A serine flanked by an aspartate and an isoleucine marks this site on an acyl carrier protein from Streptomyces. In this family, that serine carries the phosphopantetheine arm that holds acyl chains. Around it lie hydrophobic side chains interspersed with acidic ones.

The target sequence: MTNTGAERTVDTVVSVASGICDAELAVDTDLIAFGFDSIEMIQLAGRLSEELGVTCSIEDVFETTSLGELARILEQRIEEIGAR

The starting design, a helical minibinder of 85 residues: MSEDELKEILLEIVEEAVEDDPDFAEEFGKDPEEIVDDAFDKLEENTDNPDEVLAALIRFFRNGDRSDRARRVLWFLRDLLLRRR

This is the structural model for those sequences.
């Protein structure tokens, strides 16, 4: 049985990032290699913080090499805070 | 931590990155103090929390390989100022 929370977090991260750059991104997308600029990274971190209710900063964007990896880190924070 | 303290730390990071990779920095055409000041102004235009962005860059630098992370911080700032799209 797949983890529904993790699936929702991945979908949110991919959807928000895709909306910011107006392109269809994927779970394995590396934002820096794709060409996200610094303003887009700031926007992504801010939007994900709002959408998911956890802290997300540009540090997190830099520490990860894919949207899936970023989503995993954020899911961990969701589970640590919300545990519902 | 004050804005001035965050900028001072960021300046040290930028100075190290320029020393480590002068070819990367040369295309920028600014000295490190200009980079920091202009980047902060750009952040003020694009986020309500420029201090938090500076703090995040500093945390990123401190939590990894010094030379590699200084270069990535400089990349972020250069990109911020050049608005690559």
């Amino acid at each position: 049985m797949t983890n529904t929370g993790a699936e929702r977090t991945v979908d949110t991260v991919v959807s928000v990032a895709s909306g910011i750059c107006d392109a269809e991104l994927a779970v394995d997308t590396d934002l820096i290699a794709f060409g996200f600029d610094s303003i887009e990274m700031i926007q992504l971190a801010g939007r994900l913080s709002e959408e998911l209710g956890v802290t997300c900063s540009i540090e997190d964007v830099f520490e990860t090499t894919s949207l899936g990896e970023l989503a995993r880190i954020l899911e961990q924070r969701i589970e640590e805070i919300g545990a519902r | 931590m004050s804005e001035d303290e965050l900028k001072e730390i960021l300046l040290e990071i930028v100075e190290e990155a320029v020393e480590d990779d002068p070819d990367f920095a040369e295309e920028f055409g600014k000295d490190p103090e200009e980079i920091v000041d202009d980047a902060f102004d750009k952040l003020e235009e694009n986020t309500d929390n420029p201090d938090e962005v500076l703090a995040a860059l500093i945390r990123f630098f401190r939590n990894g390989d010094r030379s590699d992370r200084a270069r990535r911080v400089l990349w972020f700032l250069r990109d911020l100022l050049l608005r690559r799209r």

Every structure and binding outcome here came from computation, and nothing was measured. Each mutant carried one substitution and was compared with the incumbent, the best design up to that point.

The first mutant was D79T. The binder's Asp79 hydrogen-bonded to the side chain and backbone of the target's Ser38, and lay against the like-charged Asp37. The result was a predicted loss. Threonine kept those contacts and removed the charge, although the binder's Phe76 lost touch with the target's Met41. Aspartate may suit the geometry around the serine well enough to offset any repulsion.

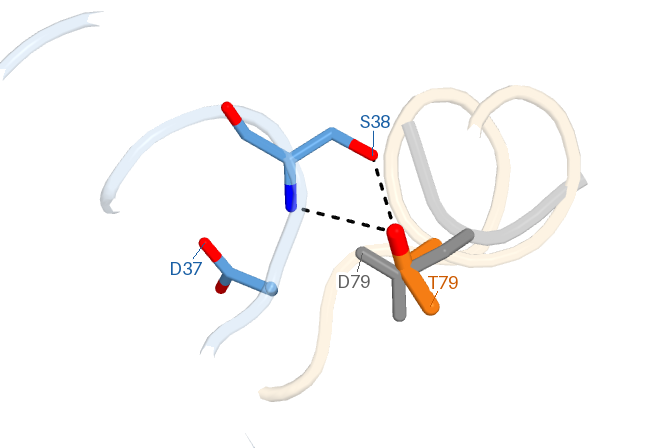
D79T beside the target's Asp37 and Ser38, with the old side chain gray, the new one orange and target residues blue. Here and below, any dashes link polar atoms that lie close in one sampled model; the text follows the consensus of the predictions, so the two can differ.

L57V shortened a binder leucine that rested against the target's Ile58. This mutant underperformed in silico. Valine only grazed Ile58, and Phe76 again lost Met41, suggesting that the hydrophobic contact needed leucine's reach.

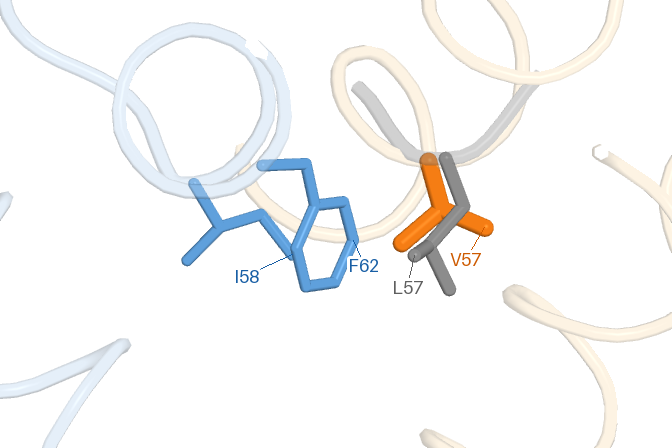
L57V with the target's Ile58 and Phe62.

L57R put a long, charged side chain in place of that same leucine against Ile58. It came out far behind in the prediction, with no reliable placement on the target. Burying a charge against a hydrocarbon surface probably cost too much, however acidic the wider site.

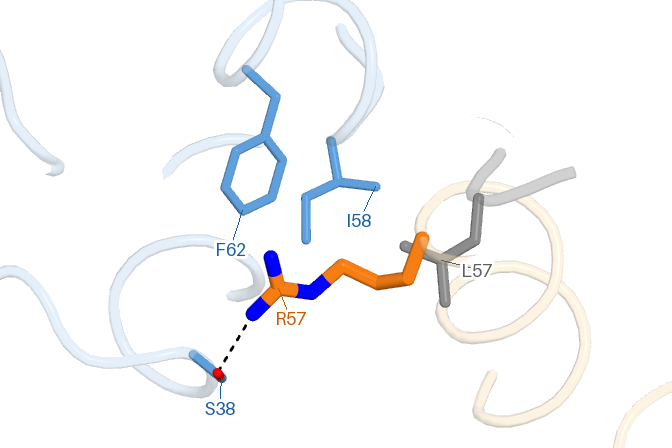
L57R with the target's Ser38, Ile58 and Phe62.

In L80R, arginine replaced a binder leucine that touched the target's Ser38 and Ile39. A large predicted loss followed, and the binding arrangement became uncertain. Leucine offered Ile39 a compact nonpolar partner, a role that a longer, charged residue likely filled poorly.

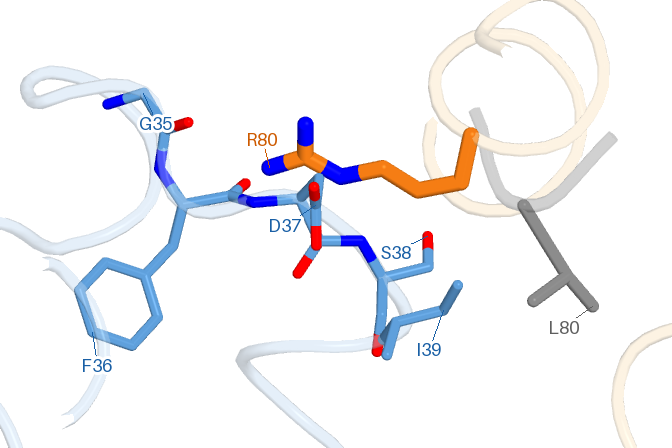
L80R laid onto the earlier design's pose, beside target residues Gly35 through Ile39.

F76A removed the ring of the binder's Phe76, which contacted the target's Ser38, Met41, Ile42, Ile58 and Phe62, while a backbone hydrogen bond also linked it to Ser38. The mutant underperformed badly in silico. No dependable complex emerged, presumably because a methyl group left the hydrophobic center of the site empty.

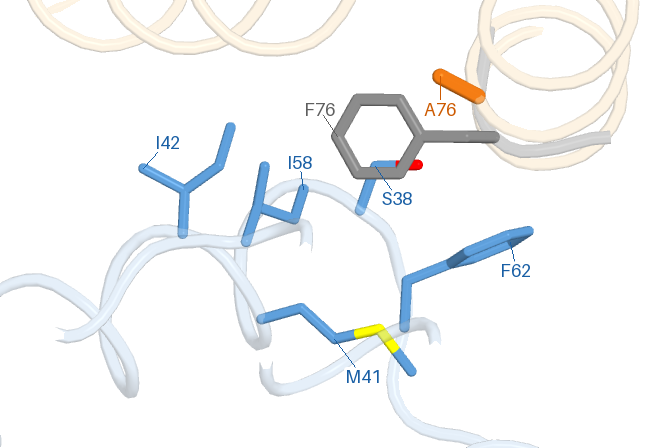
F76A among the target's Ser38, Met41, Ile42, Ile58 and Phe62.

R72T changed a binder arginine that hydrogen-bonded to the backbone of the target's Phe62. It brought a predicted gain and became the incumbent. Threonine gave up the hydrogen bond and nestled against Phe62 instead. A short side chain with a methyl group may have suited this aromatic neighbor better than a flexible one that had to be held still to make its bond.

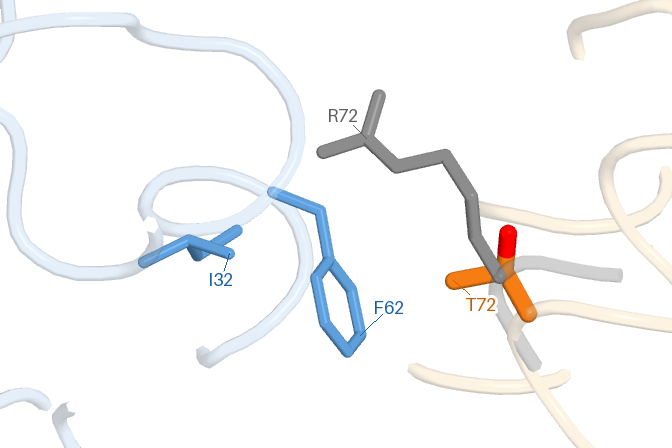
R72T with the target's Ile32 and Phe62.

Next came R59P. In the new incumbent, the binder's Arg59 formed a salt bridge with the target's Glu59 and a hydrogen bond with Ser57. The predicted loss was large, and the mutant had no trustworthy position on the target. Proline can make neither interaction and lacks the backbone hydrogen that holds a helix together, so lost contacts and a distorted fourth helix could both have contributed.

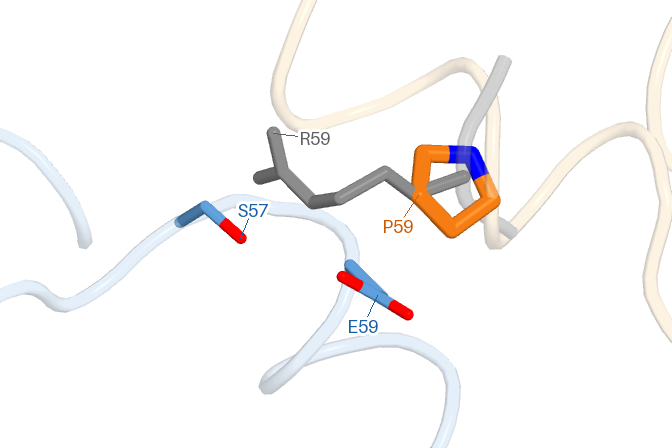
R59P laid onto the earlier design's pose, near the target's Ser57 and Glu59.

D48P placed proline in a binder loop, at an aspartate with no consistent contact with the target. The prediction came out about level, and the incumbent stayed. Proline also remained clear of the target, and loops generally accommodate it more easily than helices do. Elsewhere, a salt bridge between the binder's Arg85 and the target's Asp37 disappeared without evident cost.

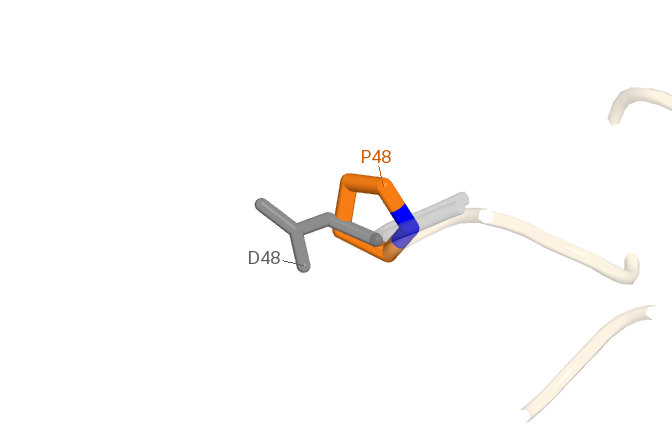
D48P, with no target residue close enough to be drawn.

F40W enlarged an aromatic residue in the binder's third helix that had no lasting hold on the target. It tied with the incumbent in silico and was not kept. Tryptophan made no regular contact either, so its extra surface apparently added nothing to the interface.

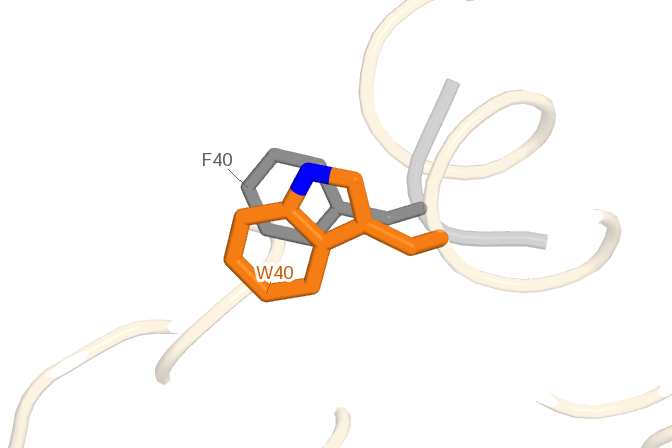
F40W, with no target residue near enough to appear.

R83M altered the binder's C-terminal tail, where Arg83 leaned on the target's Asp37. Predicted binding was essentially unchanged, leaving the incumbent in place. Methionine touched both Asp37 and Ile39. The positive charge seemed dispensable, which fit with arginine having formed no salt bridge there.

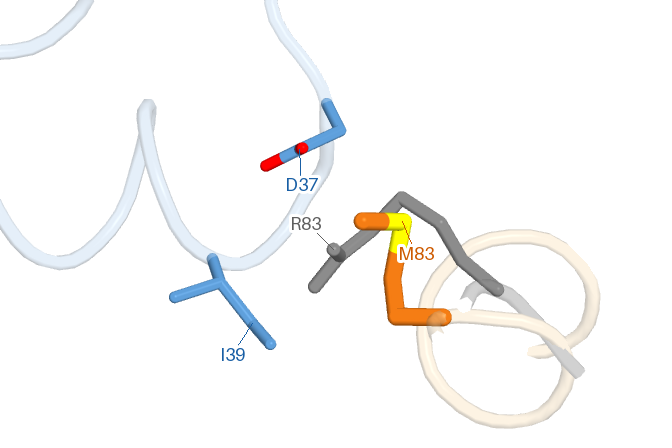
R83M beside the target's Asp37 and Ile39.

F60Y added a hydroxyl to the binder's Phe60, whose ring lay against the target's Phe62. This was a draw in the prediction, so phenylalanine stayed. Tyrosine preserved the Phe62 contact and also reached Glu63. The pairing of rings was probably what mattered, with the hydroxyl merely tolerated.

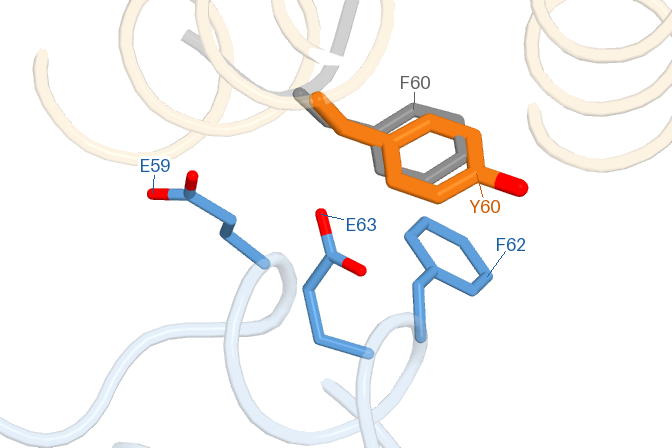
F60Y with the target's Glu59, Phe62 and Glu63.

R83S returned to the tail arginine beside Asp37, this time with a small polar residue. The mutant outperformed the incumbent in silico and replaced it, carrying Thr72 along. Serine touched Ile39 and no longer met Asp37. Methionine had also reached Ile39 and shed the charge without a predicted benefit, so serine's small size is the likelier explanation, perhaps letting the tail settle more comfortably.

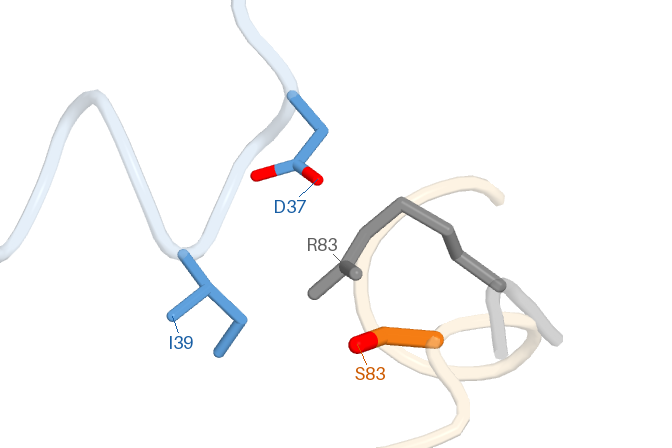
R83S beside the target's Asp37 and Ile39.

N46H changed an asparagine in the binder's third helix that sat against the target's Ile39. It came out ahead in the prediction, and His46 joined Thr72 and Ser83 in the incumbent. Histidine touched the same isoleucine, so the contacts alone did not explain the difference. Its flat ring may have covered Ile39 better than the amide did.

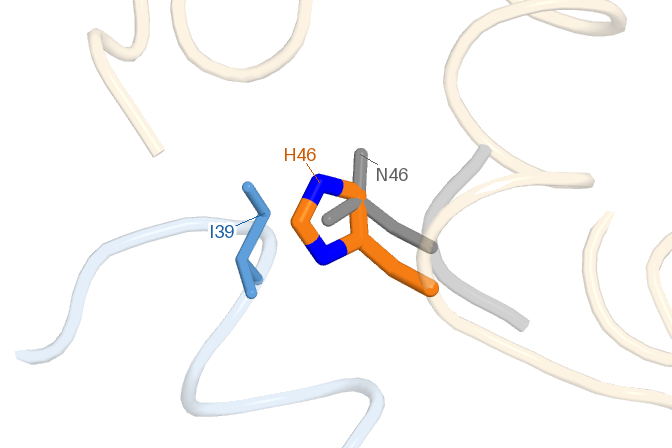
N46H next to the target's Ile39.

F76K put lysine in place of the phenylalanine surrounded by the target's Ser38, Met41, Ile42, Ile58 and Phe62. The outcome was a steep predicted loss. As with alanine, the complex could not be modelled with any certainty. Lysine supplied length, but probably could not fill the space like a ring, and it brought a charge into greasy surroundings.

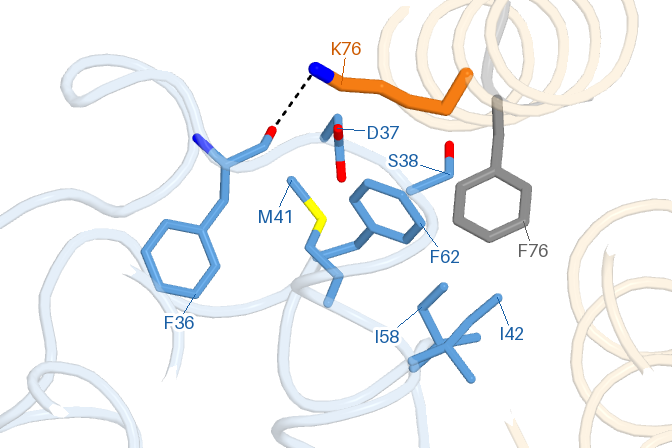
F76K among the target's Phe36, Asp37, Ser38, Met41, Ile42, Ile58 and Phe62.

With L57F, the leucine facing the target's Ile58 became an aromatic residue. The mutant came out behind in the prediction. Phenylalanine touched Phe62 as well as Ile58, while the binder's Phe60 picked up Glu63 and its Leu80 picked up Ser38. More contact evidently did not mean a better fit. Taken with valine and arginine, this suggested a space suited to leucine's size, shape and nonpolar character.

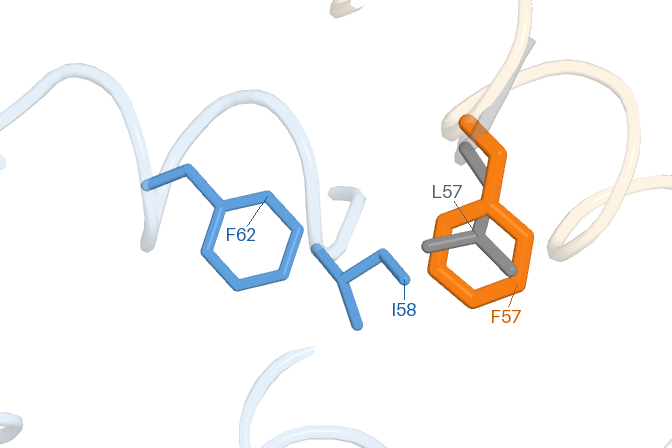
L57F with the target's Ile58 and Phe62.

F60Y was then tried again, now alongside Ser83 and His46, with Phe60 still resting on the target's Phe62. Once more the two designs ran level in silico, and the incumbent held. Tyrosine contacted Glu59, Phe62 and Glu63, but brushing the glutamates seemed to add little to the aromatic contact.

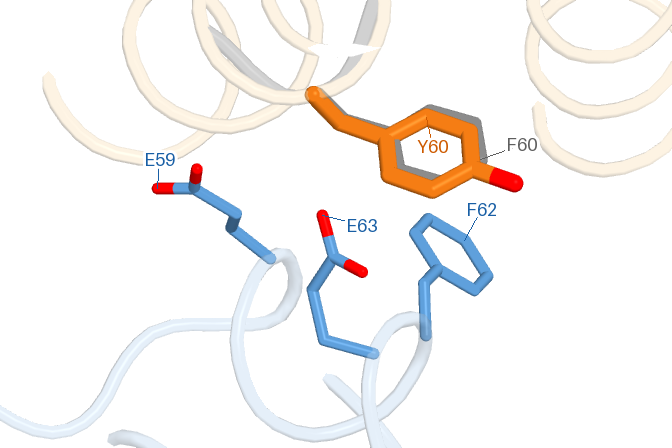
F60Y in the updated binder, with the target's Glu59, Phe62 and Glu63.

F60R exchanged that same ring against Phe62 for a positive charge near the glutamates. It fell far behind in the prediction. Arginine still touched Phe62, but the binder lost its Asn63 hydrogen bond to Glu59, its Arg69 salt bridge to Glu63 and the backbone hydrogen bond between Phe76 and Ser38. A new backbone hydrogen bond between Leu80 and Ser38 did not compensate. Since tyrosine was tolerated, an uncharged aromatic ring here probably helped keep the neighboring polar contacts aligned.

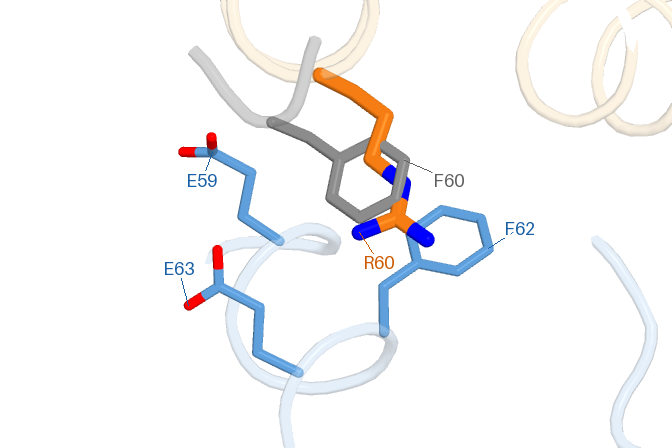
F60R with the target's Glu59, Phe62 and Glu63.

The best design overall combined R72T, R83S and N46H. It came out far ahead of the starting design in the prediction, with a confidently modelled interface.

Its sequence: MSEDELKEILLEIVEEAVEDDPDFAEEFGKDPEEIVDDAFDKLEEHTDNPDEVLAALIRFFRNGDRSDRARTVLWFLRDLLLSRR

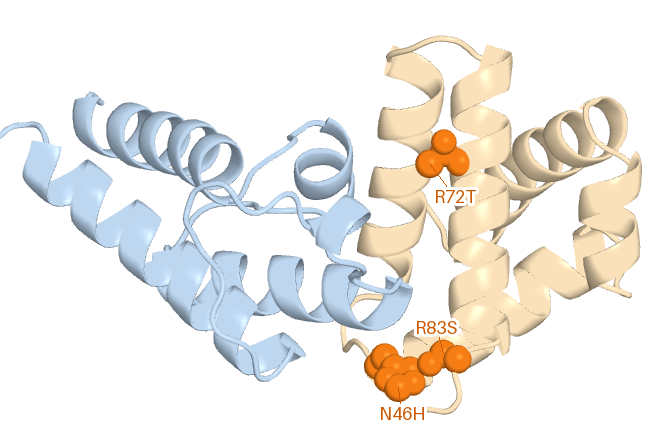
The final complex, with the target pale blue, the binder pale orange and the side chains that differ from the start as orange spheres.

Against this target, the predictions favored a closely fitted hydrophobic center. The binder's Phe76 filled the space between the target's Met41, Ile42, Ile58 and Phe62, supported by Leu57 against Ile58, Leu80 against Ile39 and an aromatic ring at position 60, either phenylalanine or tyrosine, against Phe62.

Around that center, they favored keeping Asp79 at the target's Ser38 and Arg59 at Glu59, although only threonine and proline, respectively, were tried in their place. The binder's Asn63, Arg69 and Arg85 also paired with acidic target residues in the final model, but were never substituted. At the rim, modest uncharged side chains did well: Thr72 against Phe62, and His46 and Ser83 against Ile39.

The predictions argued against shrinking Phe76, resizing Leu57 in either direction, or putting proline at helical position 59. Above all, they argued against answering the target's acidity with positive charges in place of hydrophobic contacts, which brought large predicted losses at binder positions 57, 60, 76 and 80.